Biochemist: Which surface does this 64-residue minibinder cover on its target, a putative pre-16S rRNA nuclease from an Acidobacteriota bacterium?

The target sequence is: MRWLSLDHGTKRLGLAVCDPSEFLFTPKGVWSMEESPILPRLVQFCHEEGIQALCVGFPEHQDGSPSLTAPAAEAFANELARVTGLPLCMIGEHLTSAMAETRMREEGVPAGQFSKWIDAYAAMILLEECVGERRREGRPLDQI

The starting binder is: MTLRELFRWYPRHAKRLEREERREIRAGPGGEIPPWKRRWYKEMIRRARELARRVEREWRRANQ

This is the structural model for those sequences.
């Protein structure tokens, strides 16, 4: 499936997508939650990009306990799934920032740009984890 | 998606990435984007085209 993954925050939203075969994971950008109505913009994005499923991260502490912002992420995700009619996977954020920084370095993102892109790469890491877990449970197409 | 649909999808996706790059260039300061972002687009487009070739090989094999 072609997934949209979201790293939800109070001020910023990180976006990533994958191809229909779930082999290419692409950070798409970081959107401001404050500048425009976010849900109509996301609905349009899902339509234009041909999104078939949603992955939304929720913040949790390193010990796996939910953070105080987890209910806001869950409410946001449930509303987006409702208005799009798309299946939703929620995934806990664990070590995501460190992995995102490593991936940005590997992809040639300058260190001075990390703060601008980290949320989009975090969304990409979450999507890779979500798809990876589902592949272990089922066997989707292995080919590229 | 079917193999036939993927055979069409990956070339279209490469073209979408090229259009996105052009839009970003036009919207950028001075009609440009940073060199690292040009390299980033080049790599994303290369990956999409590599998958297009892989799907084409699978399509040909399936239709013999």
């Amino acid at each position: 499936m072609r997934w949209l993954s979201l790293d939800h925050g109070t001020k910023r939203l990180g976006l990533a997508v994958c191809d229909p075969s779930e082999f290419l994971f692409t950070p798409k950008g970081v959107w401001s939650m404050e500048e425009s109505p976010i849900l109509p913009r996301l609905v349009q994005f899902c339509h234009e990009e041909g999104i078939q499923a949603l992955c939304v991260g929720f913040p949790e502490h390193q010990d796996g306990s939910p953070s105080l912002t987890a209910p806001a992420a869950e409410a946001f995700a449930n509303e987006l799934a409702r208005v799009t009619g798309l299946p939703l996977c929620m995934i806990g954020e664990h070590l995501t920032s460190a992995m995102a920084e490593t991936r940005m370095r590997e992809e040639g993102v300058p260190a001075g740009q990390f703060s601008k892109w980290i949320d989009a790469y975090a969304a990409m890491i979450l999507l890779e984890e979500c798809v990876g877990e589902r592949r272990r449970e089922g066997r989707p197409l292995d080919q590229i | 998606m079917t193999l036939r649909e993927l055979f069409r999808w990956y070339p279209r996706h490469a073209k979408r990435l090229e259009r996105e790059e052009r839009r970003e260039i036009r919207a950028g300061p001075g009609g440009e984007i940073p060199p690292w972002k040009r390299r980033w687009y080049k790599e994303m487009i290369r990956r999409a085209r590599e998958l297009a070739r892989r799907v084409e090989r699978e399509w040909r094999r399936a239709n013999q």

Structural biologist: Its first helix lies against the target's Arg2 and the loop from Asp19 to Ser21. Its second follows the strand from Leu24 to Pro27 and reaches a patch around Trp117. All structures and binding effects here are computed by a model, not measured in a laboratory. Each step edits the template, meaning the best design so far.

Biochemist: What happens when the binder's glutamate 20 goes to phenylalanine and arginine 54 to glutamate?

Structural biologist: Predicted affinity is far lower, and the model cannot place the binder reliably. In the first helix, Glu20 forms a salt bridge with the target's Lys28, which phenylalanine cannot do. Arg54, in the second, only grazes the target's Ile144. The lost bridge is a plausible cause, but the edits are not separated.

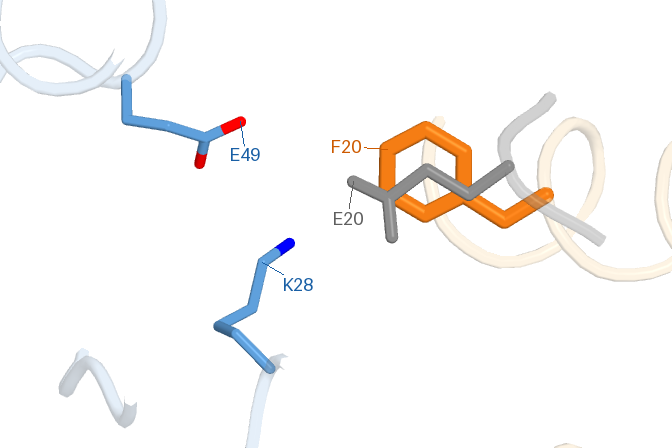
Glutamate 20 to phenylalanine near the target's Lys28 and Glu49, with the old side chain gray, the new one orange and target residues blue. Here and below, any dashes link polar atoms that lie close in one sampled model; the description keeps to bonds found in a majority of the models.

Biochemist: And arginine 47 to glutamate with glutamate 58 to histidine, both in the second helix?

Structural biologist: The pair is predicted to be tolerated, without gain. Glu47 rests on the target's Leu24 as arginine does, suggesting that the side chain's carbon stem matters more than its charge. His58 gains contact with the target's Ile144, including a backbone hydrogen bond, and the binder's Met44 meets the target's Thr26. The template stays.

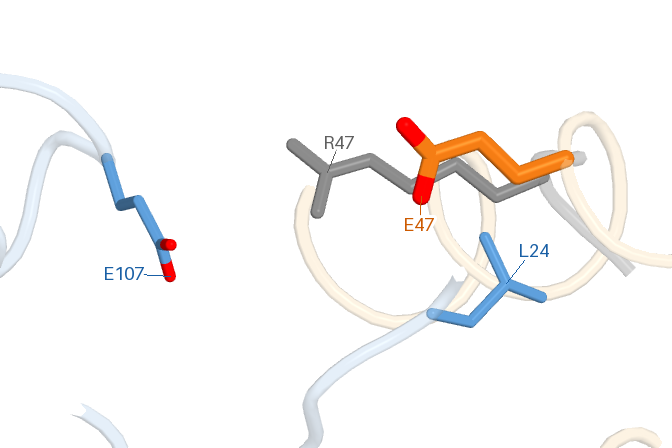
Arginine 47 to glutamate, with the target's Leu24 and Glu107.

Biochemist: What about tryptophan 9 to alanine, in the first helix?

Structural biologist: By the model, this design is much less likely to bind. Trp9 spreads its rings across the target's Arg2, Asp19 and Pro20. Alanine's methyl cannot cover that surface, and no dependable placement remains. Since this is a lone edit, Trp9 looks like an anchor.

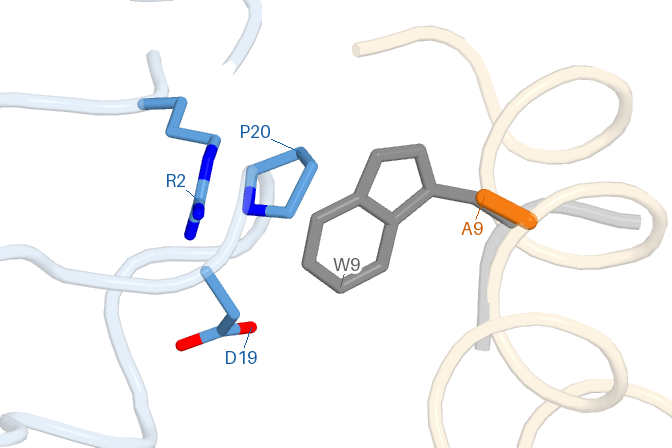
Tryptophan 9 to alanine, overlaid on the template's pose, with the target's Arg2, Asp19 and Pro20.

Biochemist: How does arginine 54 to isoleucine fare?

Structural biologist: Predicted affinity is about the same, so the template stands. Arginine's light touch on the target's Ile144 disappears, and isoleucine finds no lasting partner. Arg54 seems dispensable, which points suspicion toward Glu20 in the first step, though glutamate at 54 could carry its own cost.

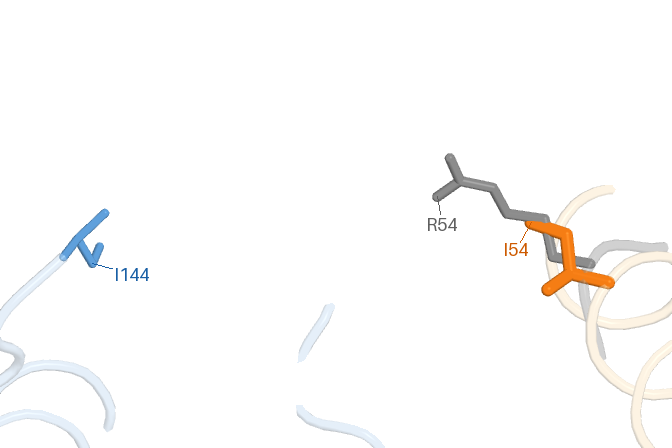
Arginine 54 to isoleucine beside the target's Ile144.

Biochemist: Take lysine 37 to arginine together with arginine 38 to glutamate.

Structural biologist: The modelled interaction gets stronger, and both edits enter the template. Position 37, in the second helix, lies against the target's Trp117 before and after, while neither residue at 38 holds a target contact. Arginine's flat, charged end may suit the aromatic ring, or Glu38 may steady the arginine-rich helix. The contacts don't settle which.

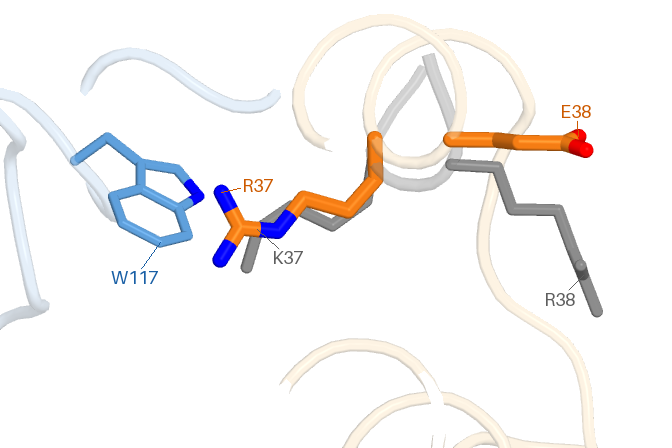
Lysine 37 to arginine and arginine 38 to glutamate, with the target's Trp117.

Biochemist: What comes of leucine 6 to tyrosine and arginine 37 to valine?

Structural biologist: Together they are predicted to be severely damaging, leaving the binder's position uncertain. In the template, Leu6 of the first helix sits on the target's Pro20, and Arg37 on its Trp117. Tyrosine may crowd the proline, and valine may be too short to reach the tryptophan. Either could be responsible.

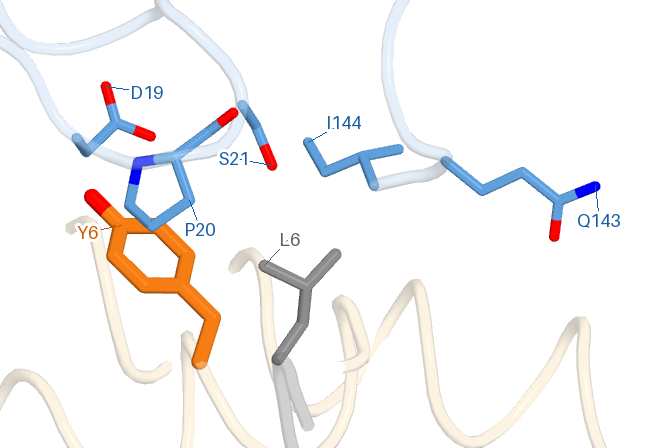
Leucine 6 to tyrosine, overlaid on the template's pose, with the target's Asp19, Pro20, Ser21 and Ile144.

Biochemist: And tryptophan 9 to lysine with leucine 51 to phenylalanine?

Structural biologist: The modelled interaction gets far weaker, with no trustworthy arrangement. Lysine lacks the broad face that Trp9 offers, and would bring positive charge near the target's Arg2. Leu51, in the second helix, nestles against the target's Phe23 and Leu24. Given the alanine result, losing Trp9 could be enough, so phenylalanine cannot be judged.

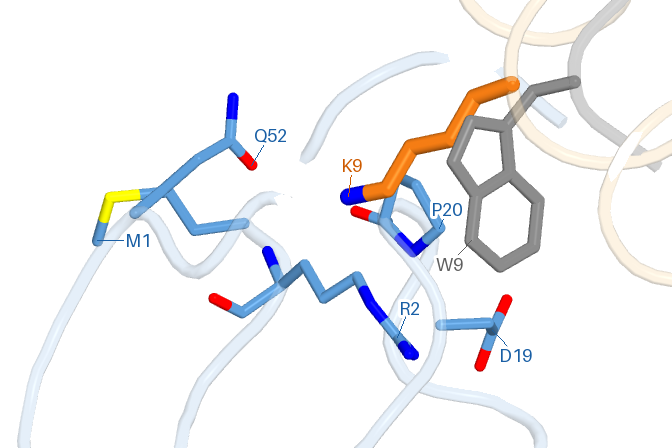
Tryptophan 9 to lysine, overlaid on the template's pose, with the target's Arg2, Asp19 and Pro20.

Biochemist: How about tyrosine 10 to lysine and arginine 54 to histidine?

Structural biologist: Predicted affinity is much lower, and the model finds no convincing fit. Tyr10, in the first helix, leans on the target's Asp19 and hydrogen-bonds to Asp19 and Ser21. Lysine could in principle pair with aspartate, but lacks the rigid ring and hydroxyl. Since Arg54 hardly engages the target and isoleucine can replace it, losing Tyr10 is the likelier cause.

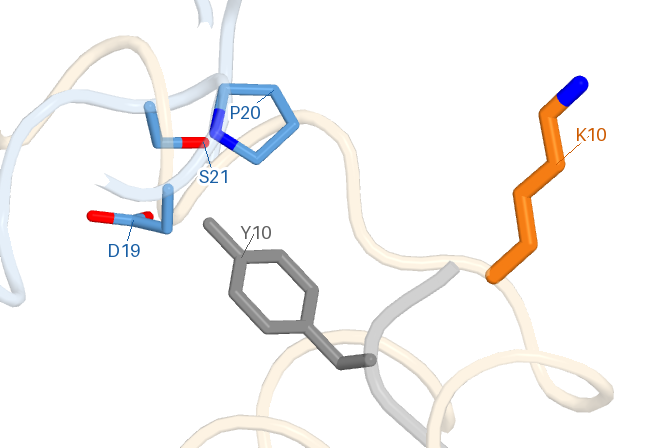
Tyrosine 10 to lysine, overlaid on the template's pose, with the target's Asp19, Pro20 and Ser21.

Biochemist: Suppose glutamate 20 goes to arginine and tryptophan 36 to threonine.

Structural biologist: The model makes this binder far less likely to bind and cannot settle its position. Arg20 would face the target's Lys28 with like charge, although Glu49 is also near. Trp36, in the second helix, covers the target's Val109, Pro110, Gln113 and Trp117, a patch too wide for threonine. Both losses could contribute.

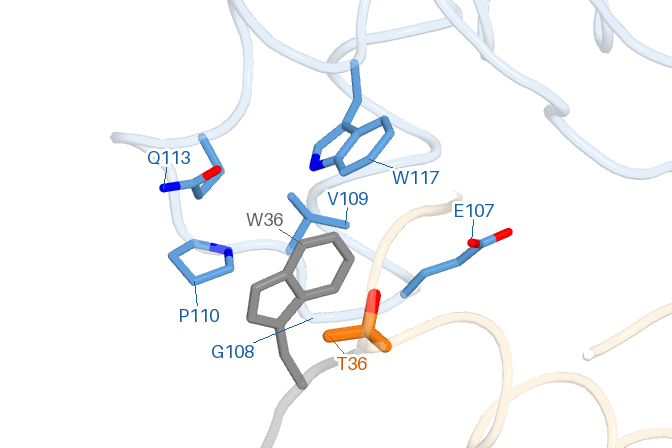
Tryptophan 36 to threonine, with the target's Val109, Pro110, Gln113 and Trp117.

Biochemist: What do leucine 6 to methionine and valine 55 to phenylalanine do?

Structural biologist: They are predicted to be tolerated, but don't displace the template. Met6 gives up the target's Pro20 and only brushes Ser21, while position 55, in the second helix, moves from the target's Ile144 to Ser21. The binder's Arg54 gains the target's Phe23, and its Trp40 loses Pro27. These exchanges may roughly cancel.

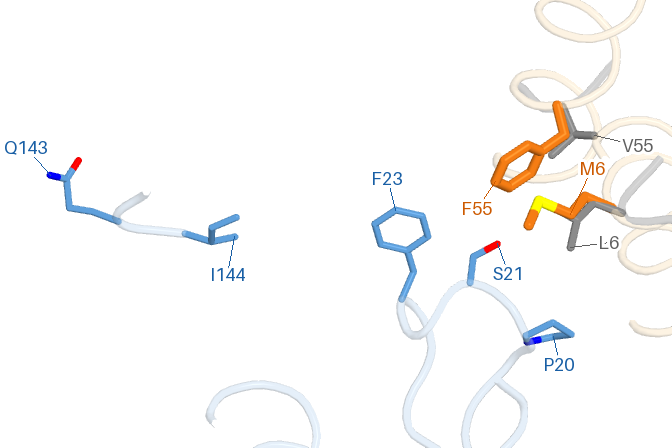
Leucine 6 to methionine and valine 55 to phenylalanine, with the target's Pro20, Ser21, Phe23 and Ile144.

Biochemist: And arginine 47 to lysine with glutamate 58 to tryptophan?

Structural biologist: Predicted affinity is essentially unchanged, as is the template. Lys47 keeps the contact with the target's Leu24, again consistent with a carbon stem being enough. Trp58 lies against the target's Ile144, which glutamate only skims. As with histidine there, extra contact at the target's chain end brings no evident benefit.

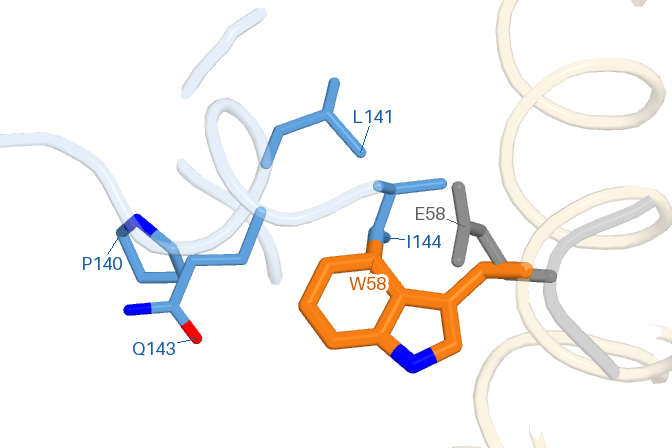
Glutamate 58 to tryptophan, with the target's Pro140, Leu141, Gln143 and Ile144.

Biochemist: What about tryptophan 36 to proline?

Structural biologist: That is predicted to be very damaging, and no reliable complex emerges. Proline cannot span the target's patch from Val109 to Trp117, and may also disturb the binder's helix. With threonine faring similarly in its pair, the simplest inference is that this site needs tryptophan's large surface.

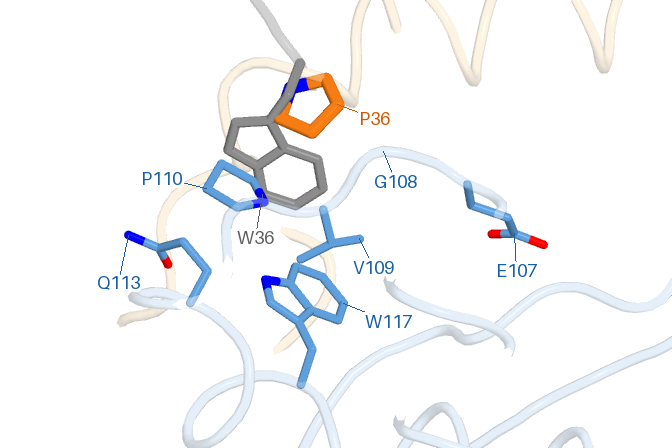
Tryptophan 36 to proline, with the target's Val109, Pro110, Gln113 and Trp117.

Biochemist: How does methionine 44 to threonine, in the second helix, turn out?

Structural biologist: It is predicted to be advantageous, and Thr44 joins the template. Methionine has no persistent target contact, whereas threonine settles against the target's Leu24. A compact side chain may let the helix sit more comfortably along the strand.

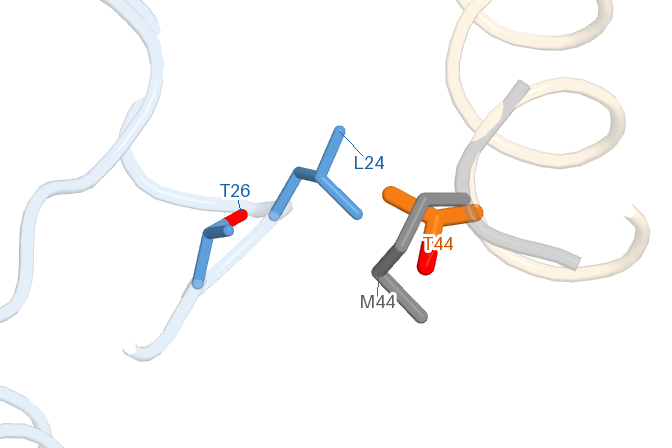
Methionine 44 to threonine, with the target's Leu24 and Thr26.

Biochemist: Consider leucine 6 to methionine with tryptophan 9 to glutamate.

Structural biologist: The modelled interaction gets much weaker, and the binder shifts. Glu9 touches the target's Ser21 instead of Arg2, Asp19 and Pro20, while Met6 drifts toward Pro140 and Leu141. The binder's Met1 leaves Pro20, its Tyr10 trades Asp19 for Phe23, and its His13 picks up Ser21 and Phe23. Met6 is tolerated in an earlier pair, so losing Trp9 probably dominates.

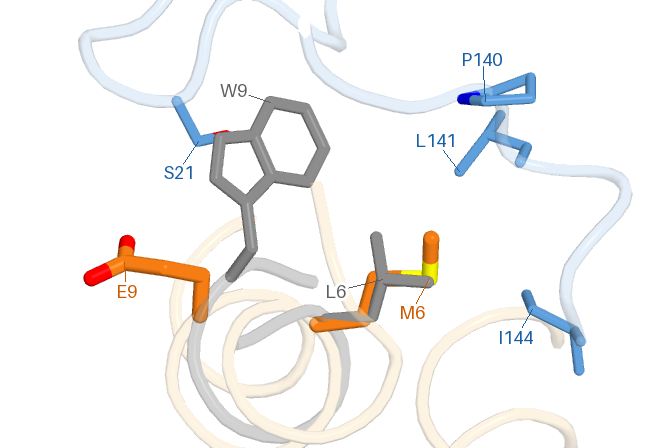
Tryptophan 9 to glutamate and leucine 6 to methionine, with the old binder overlaid on the new pose, near the target's Ser21, Pro140 and Leu141.

Biochemist: And leucine 6 to histidine?

Structural biologist: Predicted affinity is far lower. His6 hydrogen-bonds to the target's Ser21 instead of resting on Pro20. Elsewhere, the binder's Thr44, Arg47 and Val55 lose contacts with Leu24, the Phe23 backbone and Ile144, respectively. New contacts from its Trp40 to Tyr121 and Leu51 to Asp19 apparently don't compensate. Considering tyrosine and methionine too, position 6 seems to prefer a nonpolar chain to a polar ring.

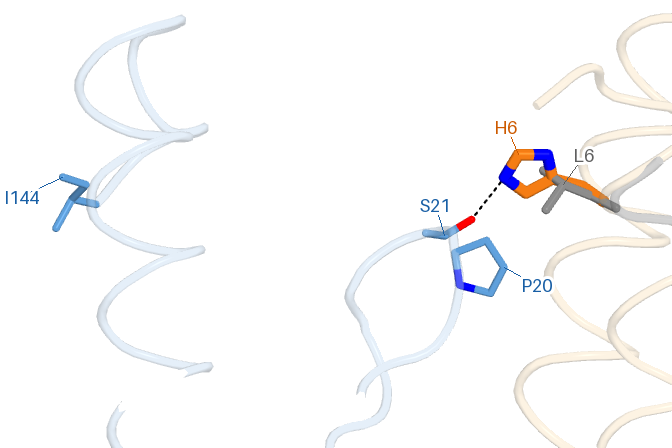
Leucine 6 to histidine, with the target's Pro20, Ser21 and Ile144.

Biochemist: What happens with arginine 16 to lysine and alanine 48 to threonine?

Structural biologist: This design is more likely to bind, by the model, and becomes the template. Arg16, in the first helix, sits near the target's like-charged Arg2. Lysine stays near Arg2 and also approaches Lys28, but gains a salt bridge with Glu49. Position 48, in the second helix, just grazes the target's Leu24 either way. The binder's Thr44 loses Leu24, and its Arg47 loses the bond to Phe23's backbone. The bridge may explain the gain, though neither edit appears alone.

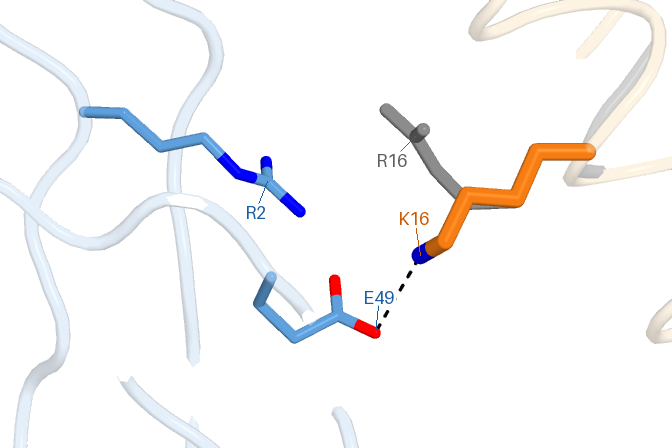
Arginine 16 to lysine, with the target's Arg2 and Glu49.

Biochemist: Which design is best overall?

Structural biologist: That one, carrying Lys16, Arg37, Glu38, Thr44 and Thr48. Its predicted affinity is far higher than at the start, and the model is confident of its interface.

Its sequence is: MTLRELFRWYPRHAKKLEREERREIRAGPGGEIPPWRERWYKETIRRTRELARRVEREWRRANQ

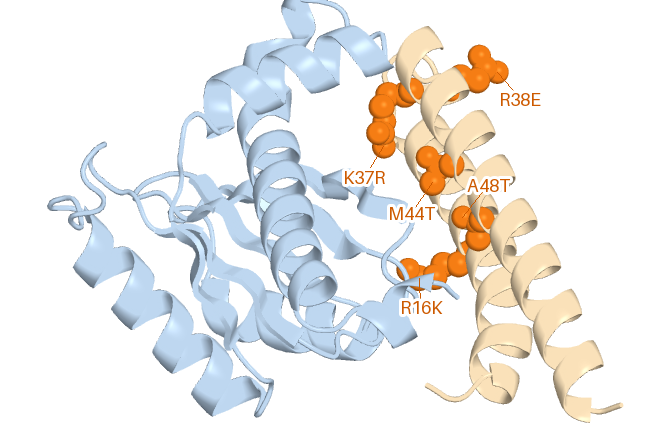
The final complex, with the target pale blue, the binder pale orange and side chains that differ from the start as orange spheres.

Biochemist: So what does this target want from a binder?

Structural biologist: The predictions most clearly favor two tryptophans: the binder's Trp9 on the target's Arg2, Asp19 and Pro20, and its Trp36 on the patch around Pro110 and Trp117. They also favor a nonpolar chain at binder position 6. With support only from paired edits, they favor Tyr10 bonding to the target's Asp19 and Ser21, Arg37 against Trp117, and the salt bridges from the binder's Lys16 to Glu49 and its Glu20 to Lys28.

Along the target's strand, the binder's Trp40 covers Thr26 and Pro27 but is never varied. Threonine beats methionine at 44, although its contact with Leu24 does not persist. Position 47 accepts either charge on a long side chain, and 54 and 58 offer little evident gain. The predictions argue against replacing either anchoring tryptophan, putting a polar ring at 6, or giving up Tyr10 or the acid at 20.